Designing a minibinder against a HicB family antitoxin

The binder covers a surface made of strands, loops and a helical stretch, where acidic side chains lie among nonpolar patches. This surface belongs to the target, a type II toxin-antitoxin system HicB family antitoxin from Methylobacteriaceae. Every structure and binding outcome described here is computed, not measured.

Target sequence: MPSDWVYPVELRREGGEIHAYTDSLPEAIASGTTEAEALAEMGHALTAAVRGRIKDGMDLEPPGAAPSGAASHAVPLPARLAAKAAVYAAWKRSGLSKMAFADRIGRGESEVRRILDPDHGTKLDQMEEAAVALGGRLRVTFEEA

Starting binder sequence: SFLEKIKDILEEQAKKVPGDKKIDKALKEVKELIKEGVTDLSKDEKRLLSSAAILAERIANNQ

Backbone model:
């Protein structure tokens, strides 16, 4: 089953402000004076929250389906972070140590640390190698606006 | 409200890490803002509060 790093975000109007939440990543909350601003700020909050979980070795899974009957907005992670999150989550599910993961890729442990580091600019080919080593693959889609 | 959501997250994390100075300080500040009836937070203030909730989640996980 393919997984999407696209968060279902709820917006609630309270007075002159619009607040953004997602149950999938509760520490990511934001607000704005318009829906567009609130969603843009939520994109920043989601990015910071996902980066933080990865940096600290926390559990991270792709978000689930939007709640039925609730108005929600689809907010994707930036593509580079989504690839990092996908490989990180697969690595966490595997239960492999970083050393075992490095052996599977045929690389050193320091390279695995860089692959798993959301702040390191890992080349796409290398992210694909990591995904294959974890029994998966990265799929890229282009959605029309 | 935005402030109430921040407070709920910080309270949950404070329970996980009792006595953590950073979480307790952030929670105290949010509670004071709620008590004062603050409704006109700047964009920068909202980002700082959001960052505090993210940081609290990370602190609690590292215990």
């Amino acid at each position: 089953m393919p997984s999407d790093w696209v968060y279902p975000v709820e917006l609630r109007r309270e007075g002159g402000e619009i607040h953004a939440y997602t149950d999938s990543l509760p520490e990511a909350i934001a607000s704005g004076t318009t829906e567009a601003e609130a969603l843009a700020e939520m994109g920043h909050a989601l990015t910071a929250a996902v980066r933080g979980r990865i940096k600290d070795g926390m559990d991270l899974e792709p978000p689930g389906a939007a709640p039925s009957g609730a108005a929600s907005h689809a907010v994707p992670l930036p593509a580079r972070l989504a690839a990092k999150a996908a490989v990180y989550a697969a690595w966490k599910r595997s239960g492999l140590s970083k050393m075992a993961f490095a052996d599977r890729i045929g690389r050193g442990e320091s390279e695995v640390r860089r692959i798993l580091d959301p702040d390191h600019g890992t080349k796409l080919d290398q992210m694909e190698e990591a995904a294959v080593a974890l029994g998966g693959r990265l799929r890229v889609t282009f959605e029309e606006a | 409200s935005f402030l109430e959501k921040i407070k709920d997250i910080l309270e949950e994390q404070a329970k996980k890490v009792p006595g953590d100075k950073k979480i307790d300080k952030a929670l105290k500040e949010v509670k004071e803002l709620i008590k004062e009836g603050v409704t006109d937070l700047s964009k920068d203030e909202k980002r700082l509060l959001s960052s505090a909730a993210i940081l609290a989640e990370r602190i609690a996980n590292n215990q």

The 63-residue binder meets the target through its first and third helices. Each step ranks a variant against the baseline, meaning the best design so far.

1. Would ordering R58M be expected to give a better binder than the baseline? Result: No, a worse one is predicted. In helix 3, binder Arg58 lies against target Gly52 and Asp56 and forms a salt bridge with the aspartate. Methionine lacks arginine's broad, hydrogen-bonding guanidinium tip, which may be what suits this site. The variant cannot be placed reliably on the target, so its contacts are unknown. The binder keeps Arg58.

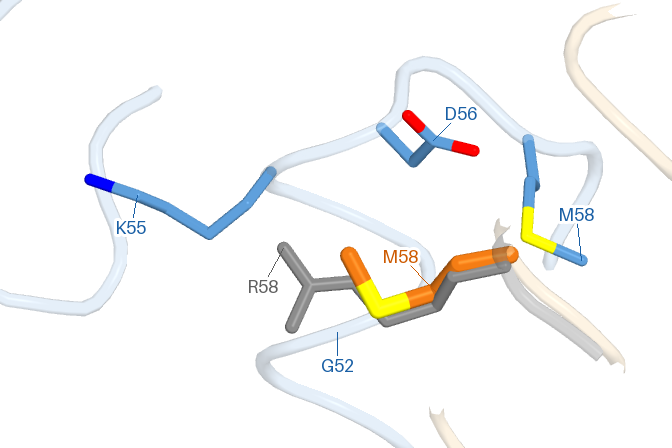
R58M is shown near target Gly52, Lys55, Asp56 and Met58, with the old side chain in grey, the new one in orange and target residues in blue. Only one of the repeated predictions is pictured each time, with dashes for its possible hydrogen bonds; the text goes by what most predictions agree on, which may be fewer bonds.

2. Does S1L help or harm predicted binding? Result: Neither, really. Binder Ser1, in the loop at the start of the chain, makes a backbone hydrogen bond to target Glu14. Leucine preserves this bond and also rests against the glutamate. A bond made by the backbone probably depends little on the side chain, and the added packing brings no evident gain. Ser1 stays.

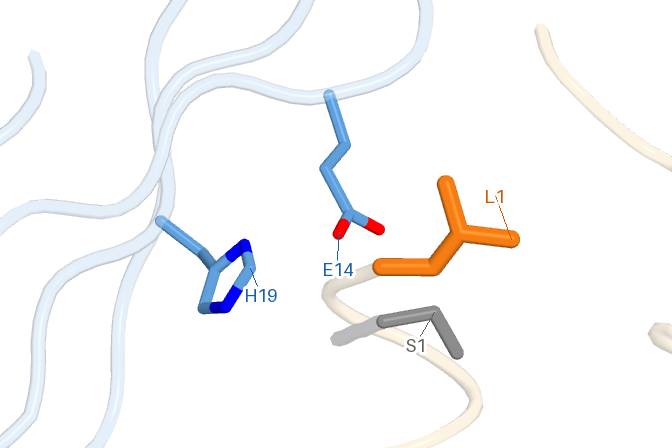
S1L is shown beside target Glu14 and His19.

3. Is complex formation predicted to be favoured or disfavoured by E57W? Result: Favoured, by a large margin. In helix 3, binder Glu57 presses against target Glu27, placing negative charges close together. Tryptophan still contacts Glu27 and extends to target Pro26. The likely benefit is relief of repulsion combined with a broad ring to cover this loop. Elsewhere, binder Lys5 gains a salt bridge with target Glu14 and moves from target Tyr21 to His19, while binder Asn62 takes over from Asn61 against target Met58. E57W joins the baseline.

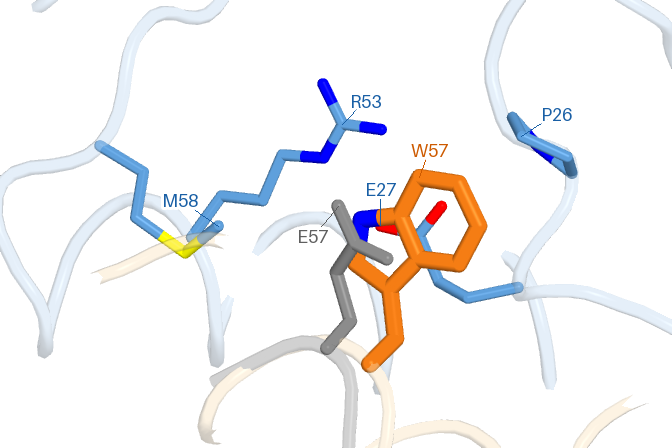
E57W is shown with target Pro26, Glu27, Arg53 and Met58.

4. How is the N61Y variant expected to bind compared with the baseline? Result: It is predicted to bind more weakly. Binder Asn61, at the end of helix 3, only grazes target Met58, whereas tyrosine settles against it. Neighbouring binder Asn62 loses its own contact with that methionine and gains a hydrogen bond to target Asp56, and binder Lys5 comes near the like-charged target Arg12. The ring may cost more in rearrangement than it returns in packing. Asn61 is retained.

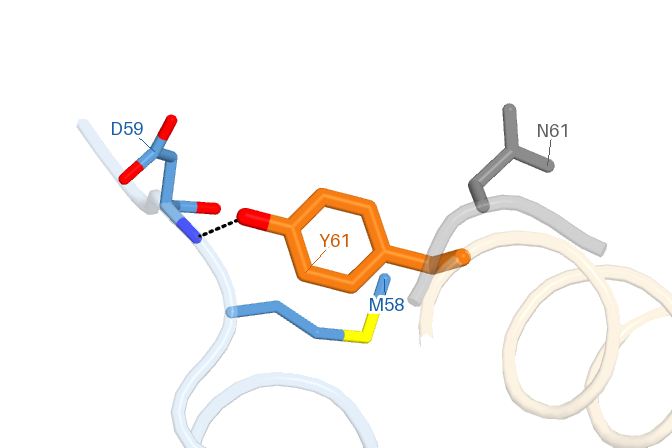
N61Y is shown next to target Met58 and Asp59.

5. What is the predicted verdict on K46Q? Result: Neutral. Binder Lys46, in helix 3, leans on target Ser31, which glutamine hardly reaches. Binder Lys43 meanwhile shifts from target Glu41 to Glu37. Neither the charge nor the packing at binder position 46 appears to contribute much in this baseline, which is left unchanged.

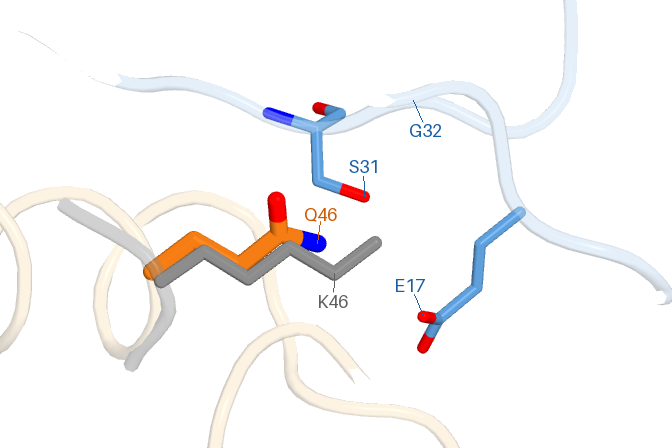
K46Q is shown with target Glu17, Ser31 and Gly32.

6. Would ordering R47Y be expected to give a better binder? Result: No, a far worse one is predicted. From helix 3, binder Arg47 forms a salt bridge with target Glu41 and lies against target His44, to which it also hydrogen-bonds. Tyrosine merely brushes target His44 and Ala48. A rigid, neutral ring apparently cannot replace the long reach and charged tip that suit this polar patch. Arg47 stays.

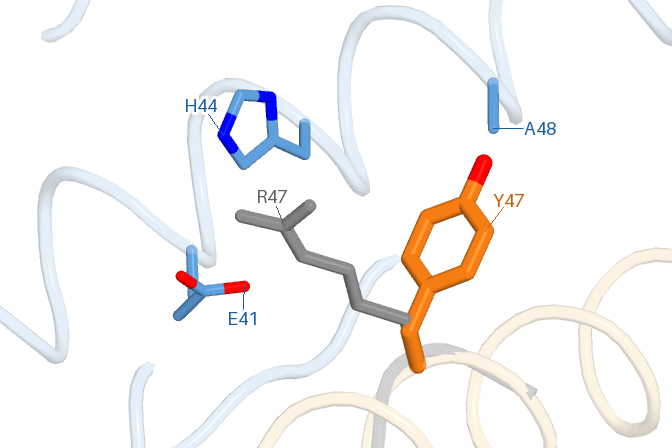
R47Y is shown facing target Glu41, His44 and Ala48.

7. Does R58K help or harm predicted binding? Result: It harms it greatly. Binder Arg58 now contacts target Gly52, Asp56 and Met58, with a salt bridge to the aspartate, and lysine reproduces all of this. The local contacts therefore do not explain the drop. Farther away, binder Lys5 loses its salt bridge with target Glu14, and binder Lys46 leaves target Ser31. Taken with R58M, this suggests that the site prefers arginine itself and that positive charge alone is insufficient. Arg58 is kept.

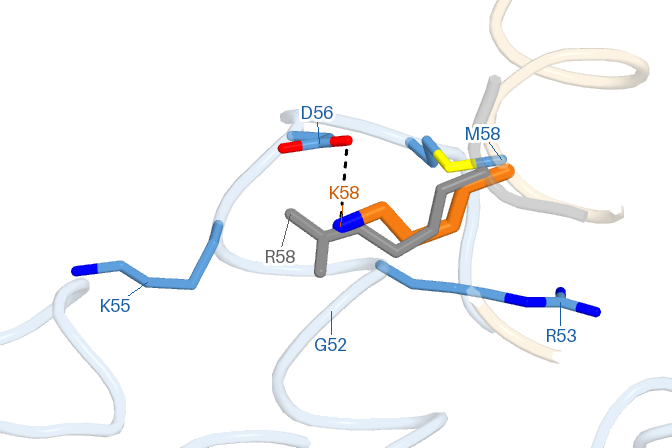
R58K is shown among target Gly52, Arg53, Lys55, Asp56 and Met58.

8. Is complex formation predicted to be favoured or disfavoured by I9F together with L48A? Result: Favoured. In helix 1, binder Ile9 touches target Ile29, while phenylalanine spreads across target Pro26, Glu27 and Ile29. Binder position 48, in helix 3, has no lasting contact with the target as either leucine or alanine. Binder Trp57 also gains contact with target Arg53, and binder Lys46 loses target Ser31. Wider coverage of the loop could help, as could a change within the binder from L48A, so neither mutation can take the credit alone. Both enter the baseline.

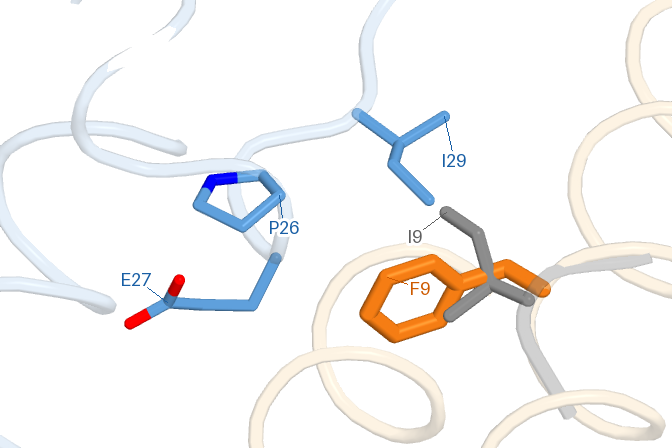
I9F is shown with target Pro26, Glu27 and Ile29.

9. How is the F9L variant expected to bind compared with the baseline? Result: Its predicted binding is about the same. Leucine at binder position 9 keeps phenylalanine's contacts with target Glu27 and Ile29 but gives up Pro26. Neither an aromatic ring here nor its reach to the proline therefore seems essential. Phe9 remains in the baseline.

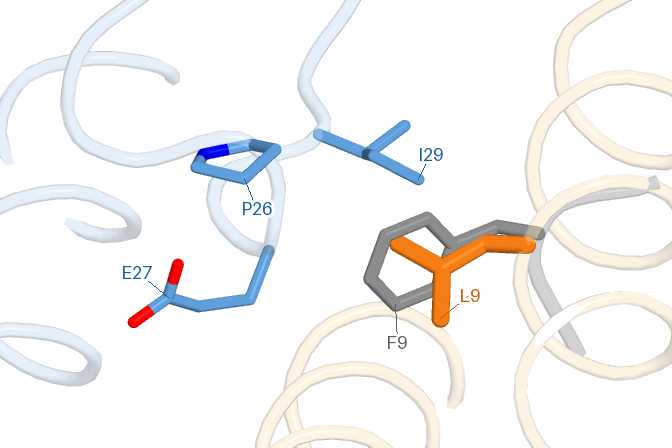
F9L is shown against target Pro26, Glu27 and Ile29.

10. What is the predicted verdict on K43V? Result: Neutral. Binder Lys43, early in helix 3, rests on target Glu41 without forming a salt bridge. The shorter valine only skims target Glu37 and Glu41. Although acidic residues lie nearby, the lysine seems to add little, a reminder that neighbouring opposite charges need not make an important pair. Lys43 stays.

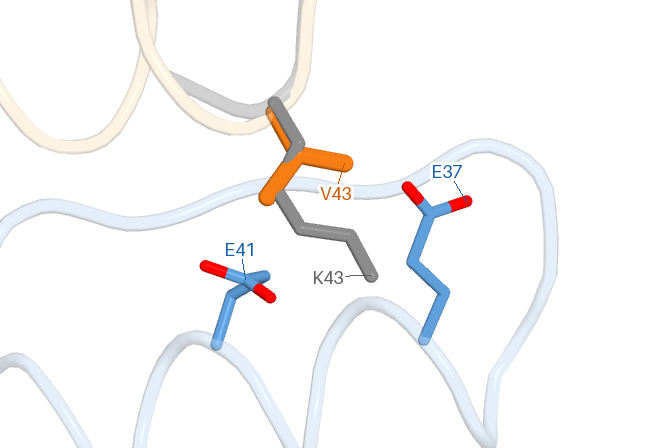
K43V is shown near target Glu37 and Glu41.

11. Would ordering I54Y be expected to give a better binder? Result: No, the prediction is for a much worse one. Binder Ile54, in helix 3, fits against target Glu27, Ala48 and Ala49. Tyrosine trades the Ala48 contact for target Gly52. At the same time, binder Arg47 loses its packing against target His44, and binder Arg58 comes away from target Gly52 and Met58. The longer, more polar side chain probably fits the alanine patch poorly and disturbs the arginines on either side. Ile54 is retained.

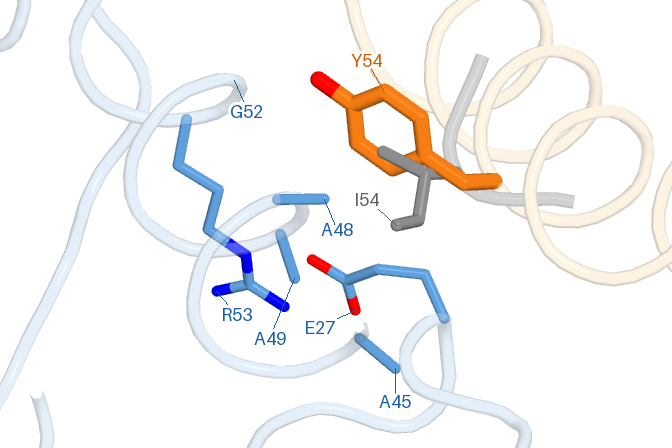
I54Y is shown with target Glu27, Ala45, Ala48, Ala49, Gly52 and Arg53.

12. Does N62K help or harm predicted binding? Result: Neither, to any clear degree. In the binder's terminal loop, Asn62 hydrogen-bonds to the backbone of target Asp56 and sits against target Met58. Lysine makes only glancing contact with either. These interactions appear dispensable, perhaps because the end of a chain tends to be mobile. The baseline keeps Asn62.

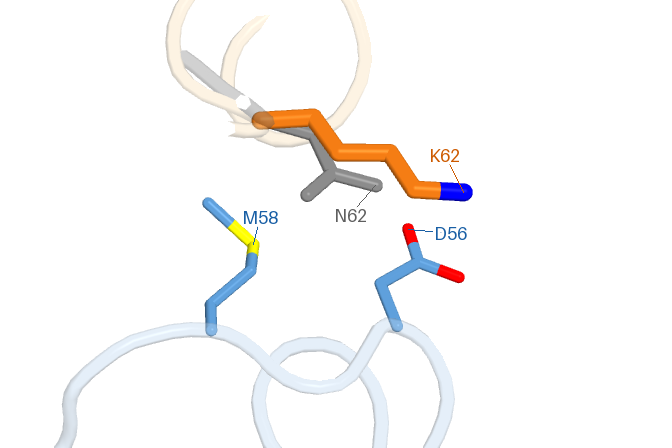
N62K is shown beside target Asp56 and Met58.

13. Is complex formation predicted to be favoured or disfavoured by K5V? Result: Favoured. Binder Lys5, in helix 1, forms a salt bridge with target Glu14 and touches target His19. Valine exchanges these for packing against target Tyr21. Binder Phe2 picks up target His19, binder Lys46 regains target Ser31, and binder Arg47 adds packing against target Glu41, although some contact with target Asp56 is lost. A compact nonpolar residue may seat the helix better on the strands, and an exposed salt bridge is often worth little because water competes for both charges. K5V is carried forward.

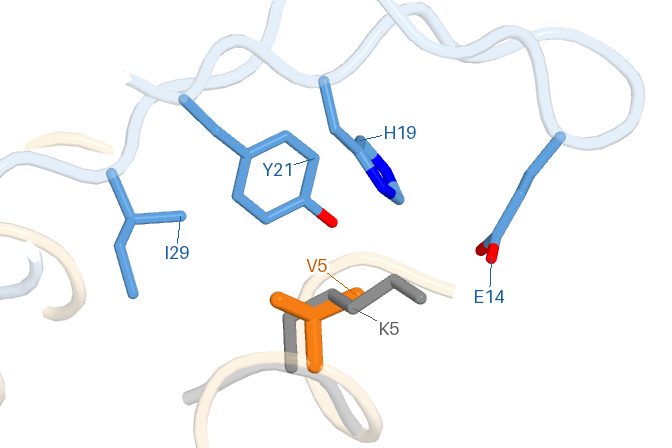
K5V is shown with target Glu14, His19, Tyr21 and Ile29.

14. How is the K46R variant expected to bind compared with the baseline? Result: It is predicted to bind much as the baseline does. Lysine and arginine at binder position 46 both lie against target Ser31, and the larger charged tip finds no new partner. Together with K46Q, this suggests a position tolerant of long polar side chains. Lys46 stays.

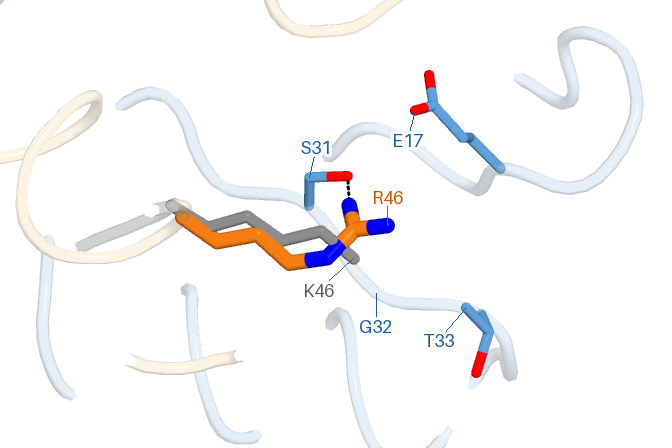
K46R is shown near target Glu17, Ser31, Gly32 and Thr33.

15. What is the predicted verdict on I6Y? Result: Strongly detrimental. Binder Ile6, in helix 1, contacts target Ile29, and so does tyrosine. The losses lie nearby: binder Ser1 and Phe2 give up their backbone hydrogen bonds to target Glu14 and Glu17, respectively, and Phe2 leaves target Ile29. The bulky ring plausibly displaces the start of the helix, and a new salt bridge from binder Lys46 to target Glu17 does not compensate. Ile6 is kept.

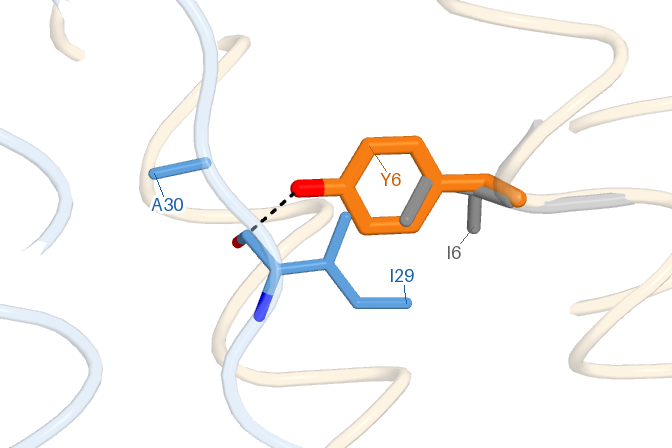
I6Y is shown next to target Ile29 and Ala30.

16. Would ordering F2I together with R47K be expected to give a better binder? Result: No, a worse one is predicted. In helix 1, binder Phe2 covers target His19, Ile29, Ala30 and Ser31. Isoleucine retains the backbone hydrogen bond to target Glu17 but no longer reaches Ile29 or Ala30. In helix 3, lysine scarcely meets target Glu41 and His44, losing the salt bridge and hydrogen bond made by binder Arg47. The bond from binder Ser1 to target Glu14 also disappears. Either mutation, or both, could be responsible, and neither is adopted.

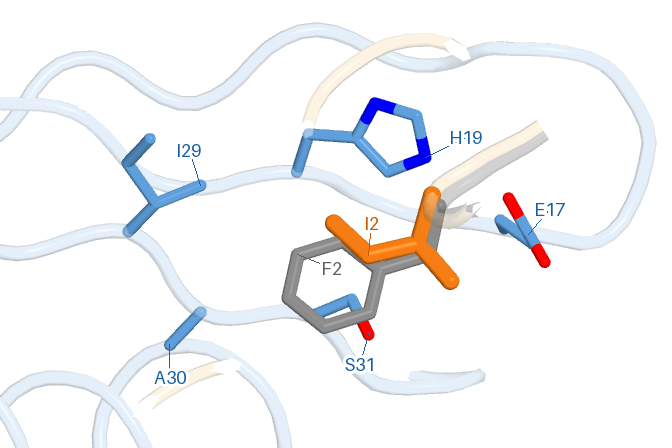
F2I is shown with target Glu17, His19, Ile29, Ala30 and Ser31.

The best design in the series is the variant from step 13, which carries K5V, I9F, L48A and E57W. It is predicted to bind far better than the starting design, and its interface is modelled with confidence.

Final binder sequence: SFLEVIKDFLEEQAKKVPGDKKIDKALKEVKELIKEGVTDLSKDEKRALSSAAILAWRIANNQ

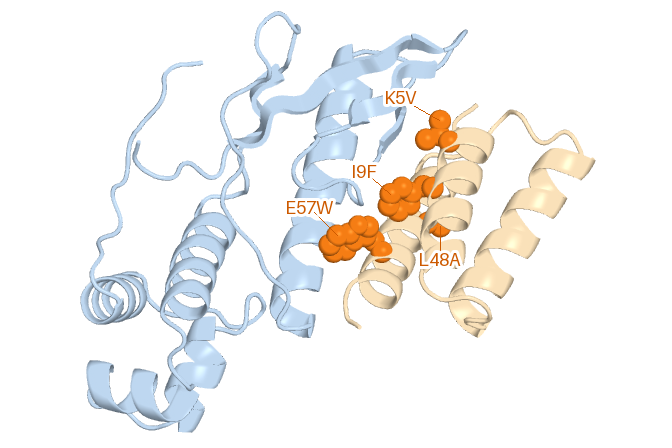
The whole final complex is shown with the target in pale blue, the binder in pale orange and the side chains that differ from the start as orange spheres.

On binder helix 3, the predictions favour arginine at position 47, facing target Glu41 and His44, and at position 58, facing target Asp56. Between them, they favour a compact nonpolar isoleucine at 54 over target Ala48 and Ala49, and a broad, uncharged tryptophan at 57 over target Pro26 and Glu27. Binder Ser50 hydrogen-bonds to the backbone of target Ile29, though no step tests its importance.

On binder helix 1, the predictions favour a nonpolar face, with valine at 5 against target Tyr21, and isoleucine at 6 and phenylalanine or leucine at 9 against target Ile29. Binder Phe2 and Ala48 belong to the best design, but neither is tested alone. Binder positions 1, 43, 46 and 62 tolerate the replacements tried.

The predictions argue against tyrosine at binder positions 6, 47, 54 and 61, against an acidic residue at 57 beside target Glu27, and against exchanging binder Arg58 for methionine or even lysine.